Target, an HD/PDEase domain-containing protein from Bacteroidota: MQVEQAGGFILDKIKKELPKHFHYHNADHALDVYTAAKQIAAGEGIIGDELELLLTAAYYHDSGFLFGQVNHEAGSCKNARQHLPDFGYTSDEIEQVCDIIMATKMPQNPHNHLGQIICDADLDYLGRNDFFILSKRLFSELVITDHLESELEWDRQQVKFLQSHHYFTQTALRLRAEGKNEHLKIITKKI

Starting nanobody: EVQLQASGGGLVQAGGSLRLSCAASGSSVDDLVMAWYRQSPGKERELVAKSSLGLTRYADSVKGRFTISNDAAKNTVDLQMNSLKPEDTAVYYCNAYPIYLALYLGSGGEVWGQGTQVTVSS

This is the structural model for those sequences.
């Protein structure tokens, strides 16, 4: 599996083709999730082919935004099936990548360890020091698409989301749970 | 899995009132962003009213005349339309998406009810 070549291809495609109003769901987010997945996988003892499948899924998981927002996880799997054969992936490996990608669909309900890791990586930012920077990018994206109108609406939705969210892996809990709780406290004071 | 069933449209005289109702299944209305849109002939669909986590929003053209409300017991979102004008004639659509959709950006979770015709005669 040529993970870095397959990843480089899809990131370049996203950078060239994705509409500019996607301030959050872009190539930088794919790299952020890749970095988080690599860190969590190390703490979970994931190596070899499983690590390659996971990191490929991280690169591809939001590539379906190139086809539009609706069911973008399925669109991401379409990209994976179309392009991964050119990078030495077997049909079985591609379907495993797609299973990991589908675990990122909201609400999160992963069925295996790699699914848990990608779900935690996708929401790693909730417990990080750059949370408010990335949250602001997502807010700006949602305002442009007419999903949100006010910071008060956004803050109320964030409180509800943070209260319901749970990290699945022990590694992500150790790294991120305290930071996430601090962010929840800060936002809760504003509403 | 969320499904919406709109009802309550009809013909009414200018100055009259009408109540639209949108029944949700598959989720509680309190866990959804619920909205009413309308589409007049030859125009694009426009937001009429929105309800999200105790916050309401109205189009300027209906403010003070229309009221959106959730009924958790019936699992509905209703639009009370008072002081109706011929300009309010449109097909009205209810719309919903999960509150968490705002964090995720609008994919896959948005659902529409069928349209209900409102006709306001002079």
């Amino acid at each position: 599996m040529q993970v870095e070549q397959a990843g480089g291809f899809i990131l370049d495609k996203i950078k060239k083709e994705l509409p500019k109003h996607f301030h959050y769901h872009n190539a930088d987010h794919a790299l952020d999730v890749y970095t988080a997945a690599k860190q969590i996988a190390a703490g979970e003892g994931i190596i070899g082919d499983e690590l390659e499948l996971l990191l490929t899924a991280a690169y591809y998981h939001d590539s379906g935004f190139l086809f539009g927002q609706v069911n973008h996880e399925a669109g991401s799997c379409k990209n994976a099936r179309q392009h991964l054969p050119d990078f030495g992936y077997t049909s079985d490996e591609i379907e495993q990548v797609c299973d990991i990608i589908m675990a990122t669909k909201m609400p999160q309900n992963p069925h295996n360890h790699l699914g848990q890791i990608i779900c935690d990586a996708d929401l790693d930012y909730l417990g990080r020091n750059d949370f408010f920077i990335l949250s602001k990018r997502l807010f700006s994206e949602l305002v442009i698409t007419d999903h949100l109108e006010s910071e008060l609406e956004w803050d109320r939705q964030q409180v509800k989301f943070l209260q319901s969210h749970h990290y699945f892996t022990q590694t992500a809990l150790r790294l991120r749970a305290e930071g996430k709780n601090e962010h929840l406290k800060i936002i809760t004071k504003k509403i | 899995e969320v499904q919406l069933q709109a009802s309550g449209g009809g013909l009414v005289q200018a100055g009259g009132s009408l109540r639209l109702s949108c029944a949700a299944s598959g989720s509680s209305v309190d866990d959804l962003v619920m909205a009413w849109y309308r589409q007049s002939p030859g125009k694009e669909r426009e937001l009429v009213a929105k309800s999200s986590l105790g916050l309401t929003r109205y189009a300027d053209s209906v403010k003070g005349r229309f009221t959106i409300s959730n009924d958790a017991a019936k699992n509905t979102v209703d639009l009370q339309m008072n002081s109706l004008k011929p300009e309010d004639t449109a097909v009205y659509y209810c719309n919903a998406y999960p509150i968490y959709l705002a964090l995720y950006l609008g994919s896959g979770g948005e659902v529409w009810g069928q349209g209900t015709q409102v006709t306001v005669s002079s």

The site is largely helical. It combines hydrophobic target residues such as L142, W154 and F161 with polar and charged ones such as E153, Q157 and K160. Numbering is sequential along each chain, so the binder follows no antibody scheme. All structures and binding effects here are computed, and none is measured. Mutations are always in the binder, and each design is compared with the parent sequence, the best one so far.

The first design is L53D+L103V. In CDR2, L53 lies against target R156, Q157 and K160, while L103 in CDR3 rests on target F161. Predicted binding is greatly reduced, and no reliable pose emerges. Trading two leucines for a carboxylate and a shorter side chain may remove needed nonpolar contact.

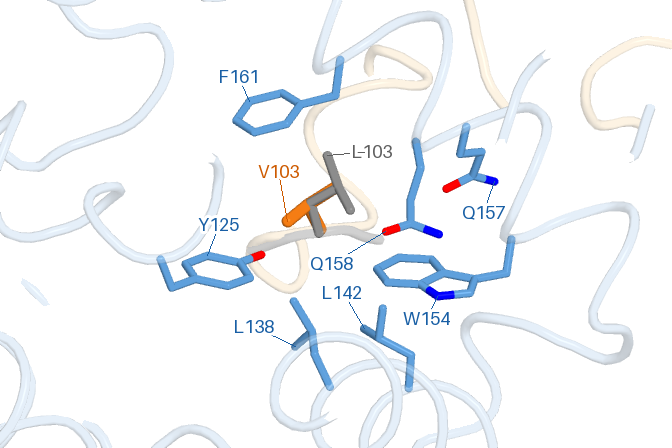
L103V near target L138, W154 and F161, with the old side chain gray, the new one orange and target residues blue. Each close-up shows one of several predicted models, with close polar atoms joined by dashes; the text goes by what most predictions agree on, which may be fewer bonds.

Y100R+Y104L+G106F alters three CDR3 positions. Y100 contacts target F161, Y104 contacts M106, and G106 grazes Q69. The design is far inferior by the score. The model cannot place it with confidence, so losing two aromatic contacts is only a possible explanation.

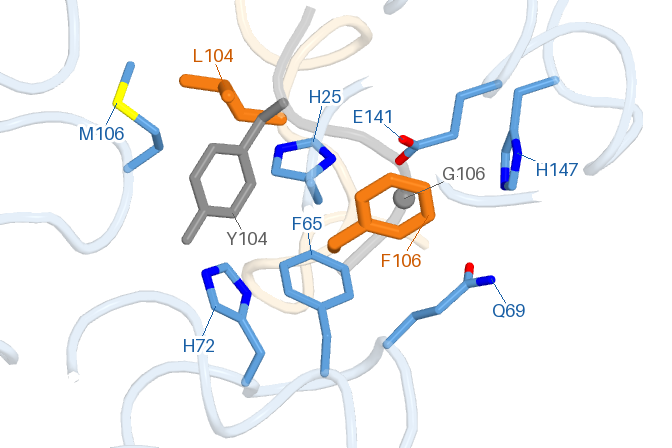
Y104L+G106F near target F65, Q69 and M106.

Y100G+G106S removes the ring lying on target F161 and adds a small side chain beside Q69. It underperforms in silico. The G100 backbone hydrogen-bonds to target Q157, S106 only brushes M106, and binder R57 gains a salt bridge to D146. These contacts do not clearly explain the decline.

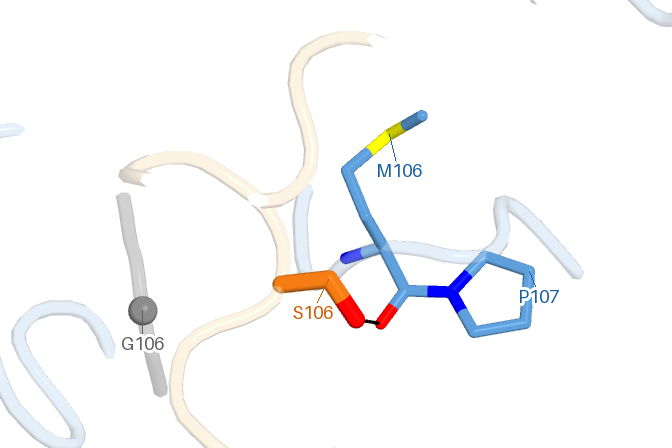
G106S near target M106 and P107, with the old binder laid onto the new pose.

G54P+Y100R+L103W changes a CDR2 glycine at the edge of target R156 and both residues resting on F161. Predicted binding falls sharply, with no dependable pose. Proline restricts the backbone, arginine adds charge and tryptophan needs room, so any of them could be responsible.

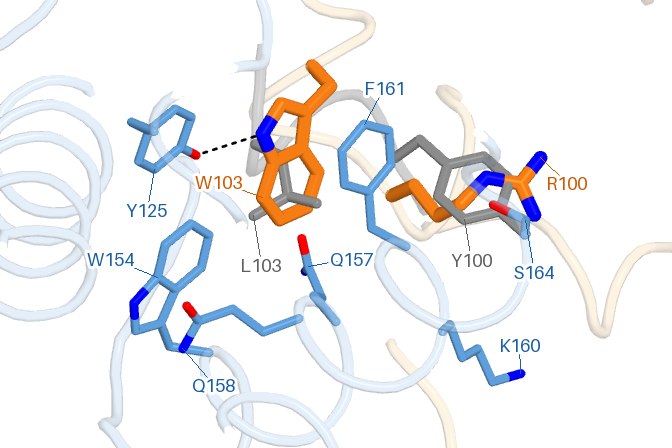
L103W+Y100R near target W154, K160 and F161.

L53I+S107R replaces the leucine against target R156, Q157 and K160, and a CDR3 serine loosely touching Q69 and N71 to E73. Predicted binding is essentially unchanged, and the parent sequence stays. I53 keeps the backbone hydrogen bond to R156 and still lies on R156 and K160, suggesting that a similar aliphatic residue fits. R107 merely skims target Q69 and V70.

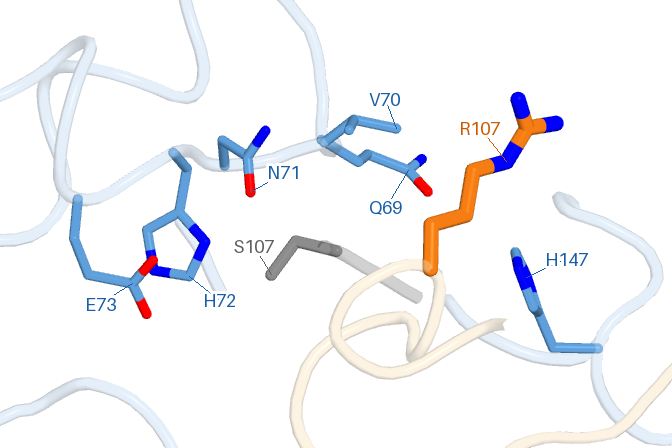
S107R near target Q69, V70 and E73.

In D30G+L105V, the CDR1 aspartate is in marginal contact with target K160, and the CDR3 leucine sits on Q69 and L142. The design is inferior by the score and lacks a reliable pose. Less negative charge near the lysine, or a shorter reach toward L142, might account for this.

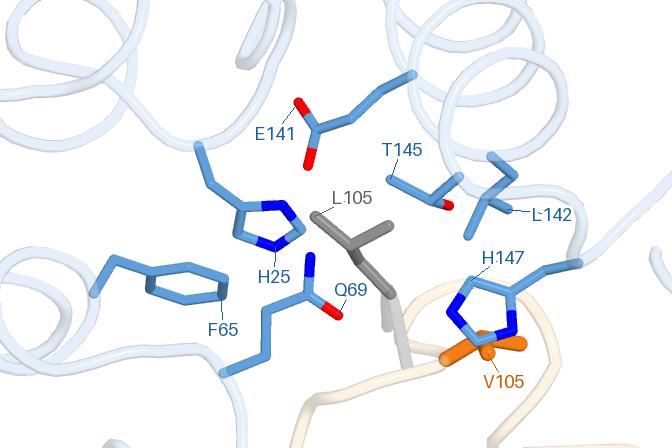
L105V near target Q69 and L142, with the variant laid onto the earlier pose.

L53V+I99D+G106Y changes the leucine on target R156, Q157 and K160, the CDR3 isoleucine on Q157 and K160, and the glycine near Q69. Predicted binding is improved, and this becomes the parent sequence. V53 lies against target E153, R156 and Q157, and D99 forms a salt bridge with K160. Y106 nestles among target H25, F65, Q69 and L142, hydrogen-bonding to E141 and, through its backbone, to N71 and H72. Binder S107 now engages target K105 and M106. The tyrosine plausibly fills space that glycine leaves empty, though its effect is not isolated.

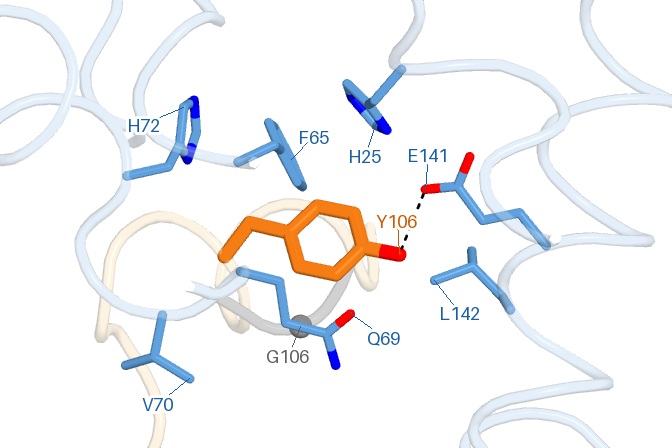
G106Y among target H25, F65, Q69, E141 and L142.

Next is Y100F+L103Y+L105Q. In the new parent sequence, Y100 touches target K160, F161 and S164, L103 touches L138, and L105 touches H147. Predicted binding is reduced. All three replacements make only glancing contact, and binder Y106 loses its bonds to target H72. More polar residues may be poor substitutes for these leucines.

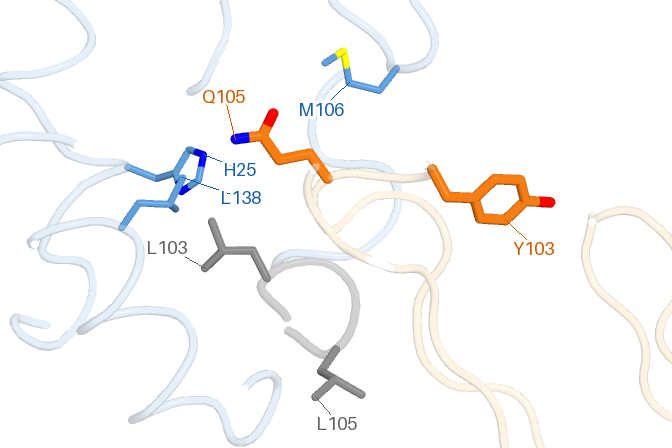
L103Y+L105Q near target H25, M106 and L138, with the old binder laid onto the new pose.

K50L+Y97F+L103G involves two hydrogen-bond donors to the target H147 backbone, K50 in CDR2 and Y97 in CDR3. K50 also pairs with target E153, and L103 rests on L138. In silico, the design underperforms by a wide margin. The binder adopts a different pose, with L50 on target S140, V143 and I144. Neither L50 nor F97 has a side-chain donor, which may undo the original orientation.

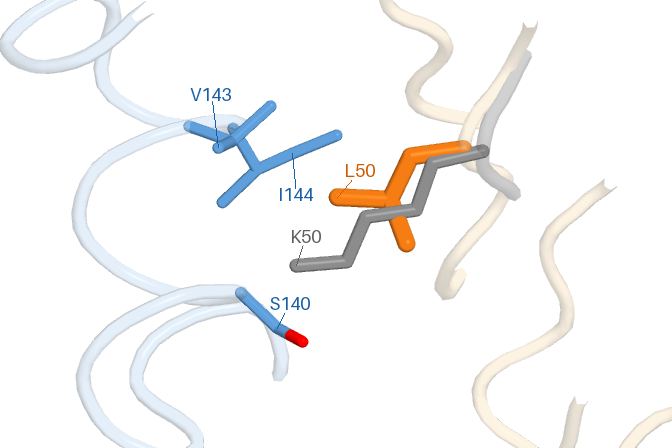
K50L near target S140, V143 and I144, with the old binder laid onto the new pose.

L55R+L103I exchanges the CDR2 leucine on target L152 and E153, and the CDR3 leucine on L138. It is much inferior by the score, and no trustworthy pose is found. Arginine could be repelled by nearby target R156, or isoleucine's branching could fit poorly.

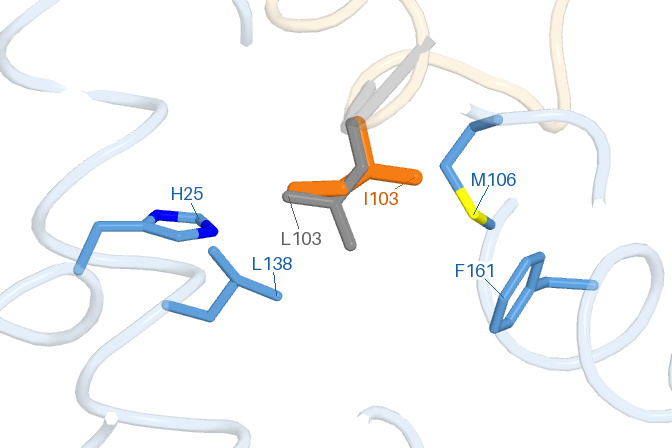
L103I near target M106, L138 and F161.

V53I+L101P affects the valine on target E153, R156 and Q157, and a CDR3 leucine on F161. Predicted binding declines. I53 remains well seated, but P101 hardly reaches target W154 and Q157, and binder L103 and Y106 lose contact with L138 and L142, respectively. Since I53 appeared in a neutral design earlier, proline is the likelier cause.

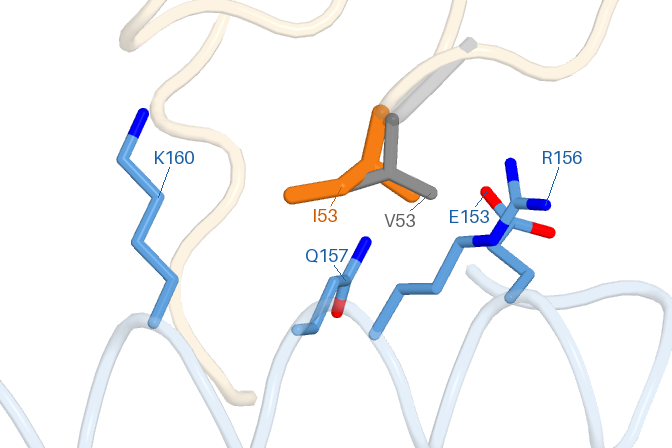
V53I near target E153, R156, Q157 and K160.

L101E+S107I replaces the same leucine on target F161, along with the serine that hydrogen-bonds to E73, K105 and M106. This design underperforms in silico. Both new residues make only faint contact, and binder Y106 comes away from target H25, F65 and Q69. A carboxylate probably suits the aromatic surface poorly, and isoleucine lacks serine's hydroxyl.

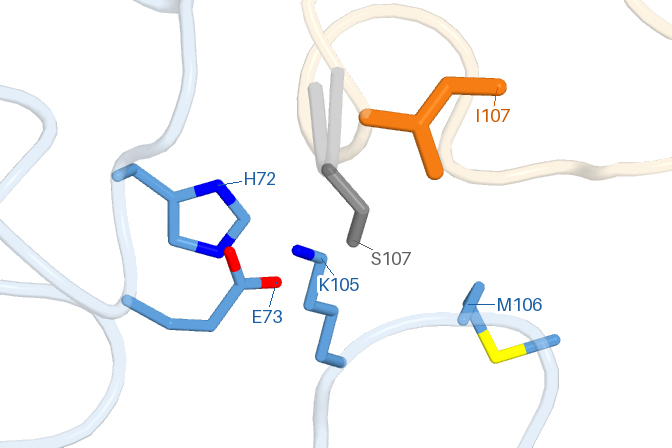
S107I near target E73, K105 and M106.

D99I+Y100G gives up the salt bridge to target K160 and the ring against K160, F161 and S164. The design is superior by the score and becomes the parent sequence. The restored I99 lies along target Q157 and K160. G100 makes little contact, but binder L101 now reaches target L138 and W154, and its backbone bonds to Q157. Glycine may let the loop seat this leucine more deeply. Y100G underperformed alongside G106S, so any benefit seems to depend on context.

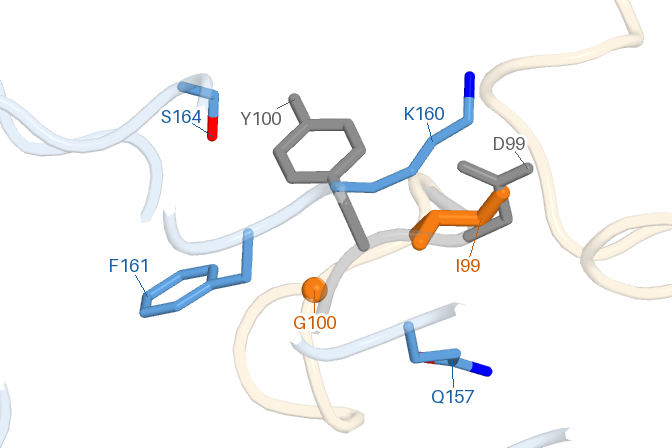
Y100G+D99I near target Q157, K160, F161 and S164.

L101A+Y104A truncates the leucine now surrounded by target L138, W154, Q157, Q158 and F161, and the tyrosine on M106 and P107. Predicted binding is strongly reduced. A104 still touches M106, whereas A101 has no stable contact. A methyl group is probably too small for the leucine's pocket.

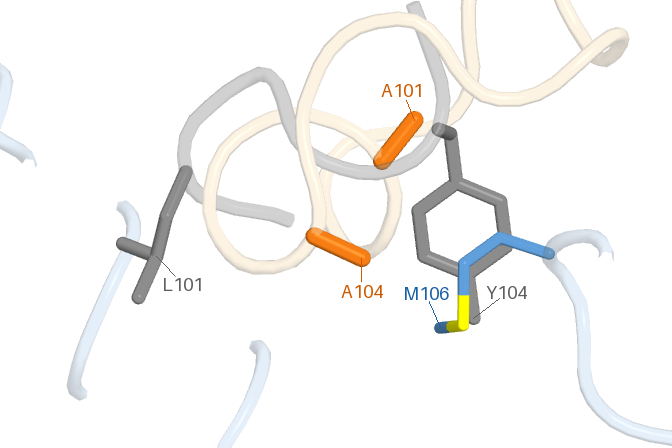
L101A+Y104A with target M106, the old binder laid onto the new pose.

V53D+L101V changes that pocket leucine and the valine on target E153, R156 and Q157. By the score, it is far inferior. D53 holds only R156, V101 just grazes Q157 and F161, and binder D30 and D31 lose their bonds to target K160. Valine may be too short for the pocket, and aspartate may be unwelcome beside target E153.

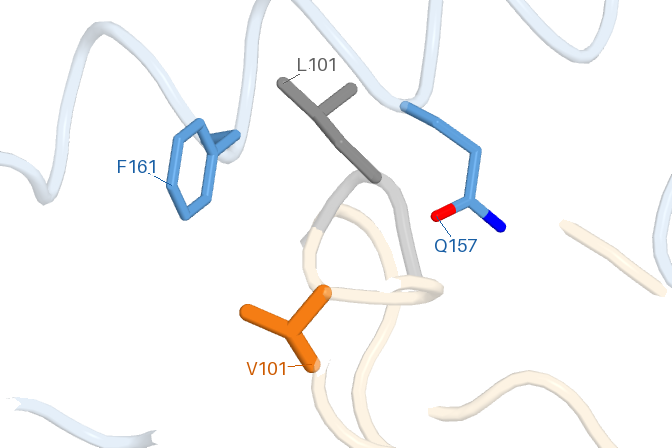
L101V near target Q157 and F161, with the old binder laid onto the new pose.

G100R+Y106F changes the glycine skirting target Q157 and F161, and the tyrosine bonded to E141, N71 and H72. Predicted binding drops steeply. F106 keeps the ring contacts but loses the E141 and H72 bonds. R100 rests on target S164, while binder L101 leaves L138 and the CDR1 bonds to K160 disappear. The missing hydroxyl and an arginine near K160 could both contribute.

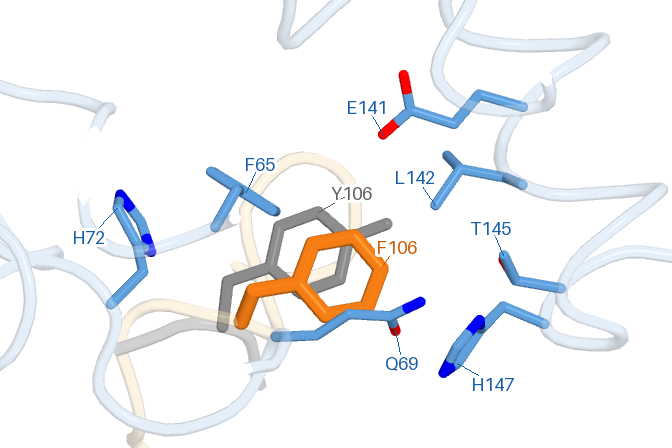
Y106F near target F65, Q69, H72 and E141.

The best design overall comes from the D99I+Y100G step and differs from the start by L53V+Y100G+G106Y. Its predicted binding is greatly improved over the start, and its interface is modelled with confidence.

Final sequence: EVQLQASGGGLVQAGGSLRLSCAASGSSVDDLVMAWYRQSPGKERELVAKSSVGLTRYADSVKGRFTISNDAAKNTVDLQMNSLKPEDTAVYYCNAYPIGLALYLYSGGEVWGQGTQVTVSS

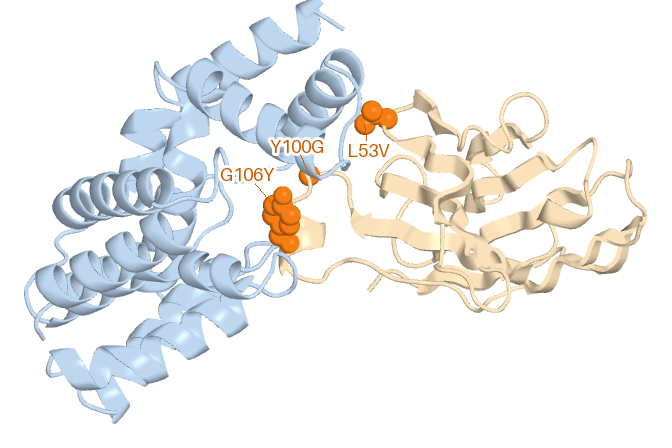
The final complex, with the target pale blue, the binder pale orange and side chains that differ from the start as orange spheres.

The predictions favor two anchors in CDR3, although every inference rests on combined mutations. One is leucine at binder position 101, filling the target's L138, W154 and F161 pocket, with I99 and a flexible G100 beside it. The other is tyrosine at 106, offering a ring to target H25, F65 and L142 and a hydroxyl to E141. Around them, the favored binder keeps L103 and L105, a tyrosine at 104 on target M106 and P107, and a small hydrogen-bonding serine at 107.

In CDR2, the models favor aliphatic residues at 53 and 55 against the target helix spanning L152 to Q157. Binder K50, S52 and R57 supply polar bonds to target H147, E153, Q157, D146 and E149, while D30 and D31 in CDR1 engage K160. The changes to avoid, on these predictions, are a shorter or charged residue at 101, replacement of L103, aspartate at 53 and arginine at 100.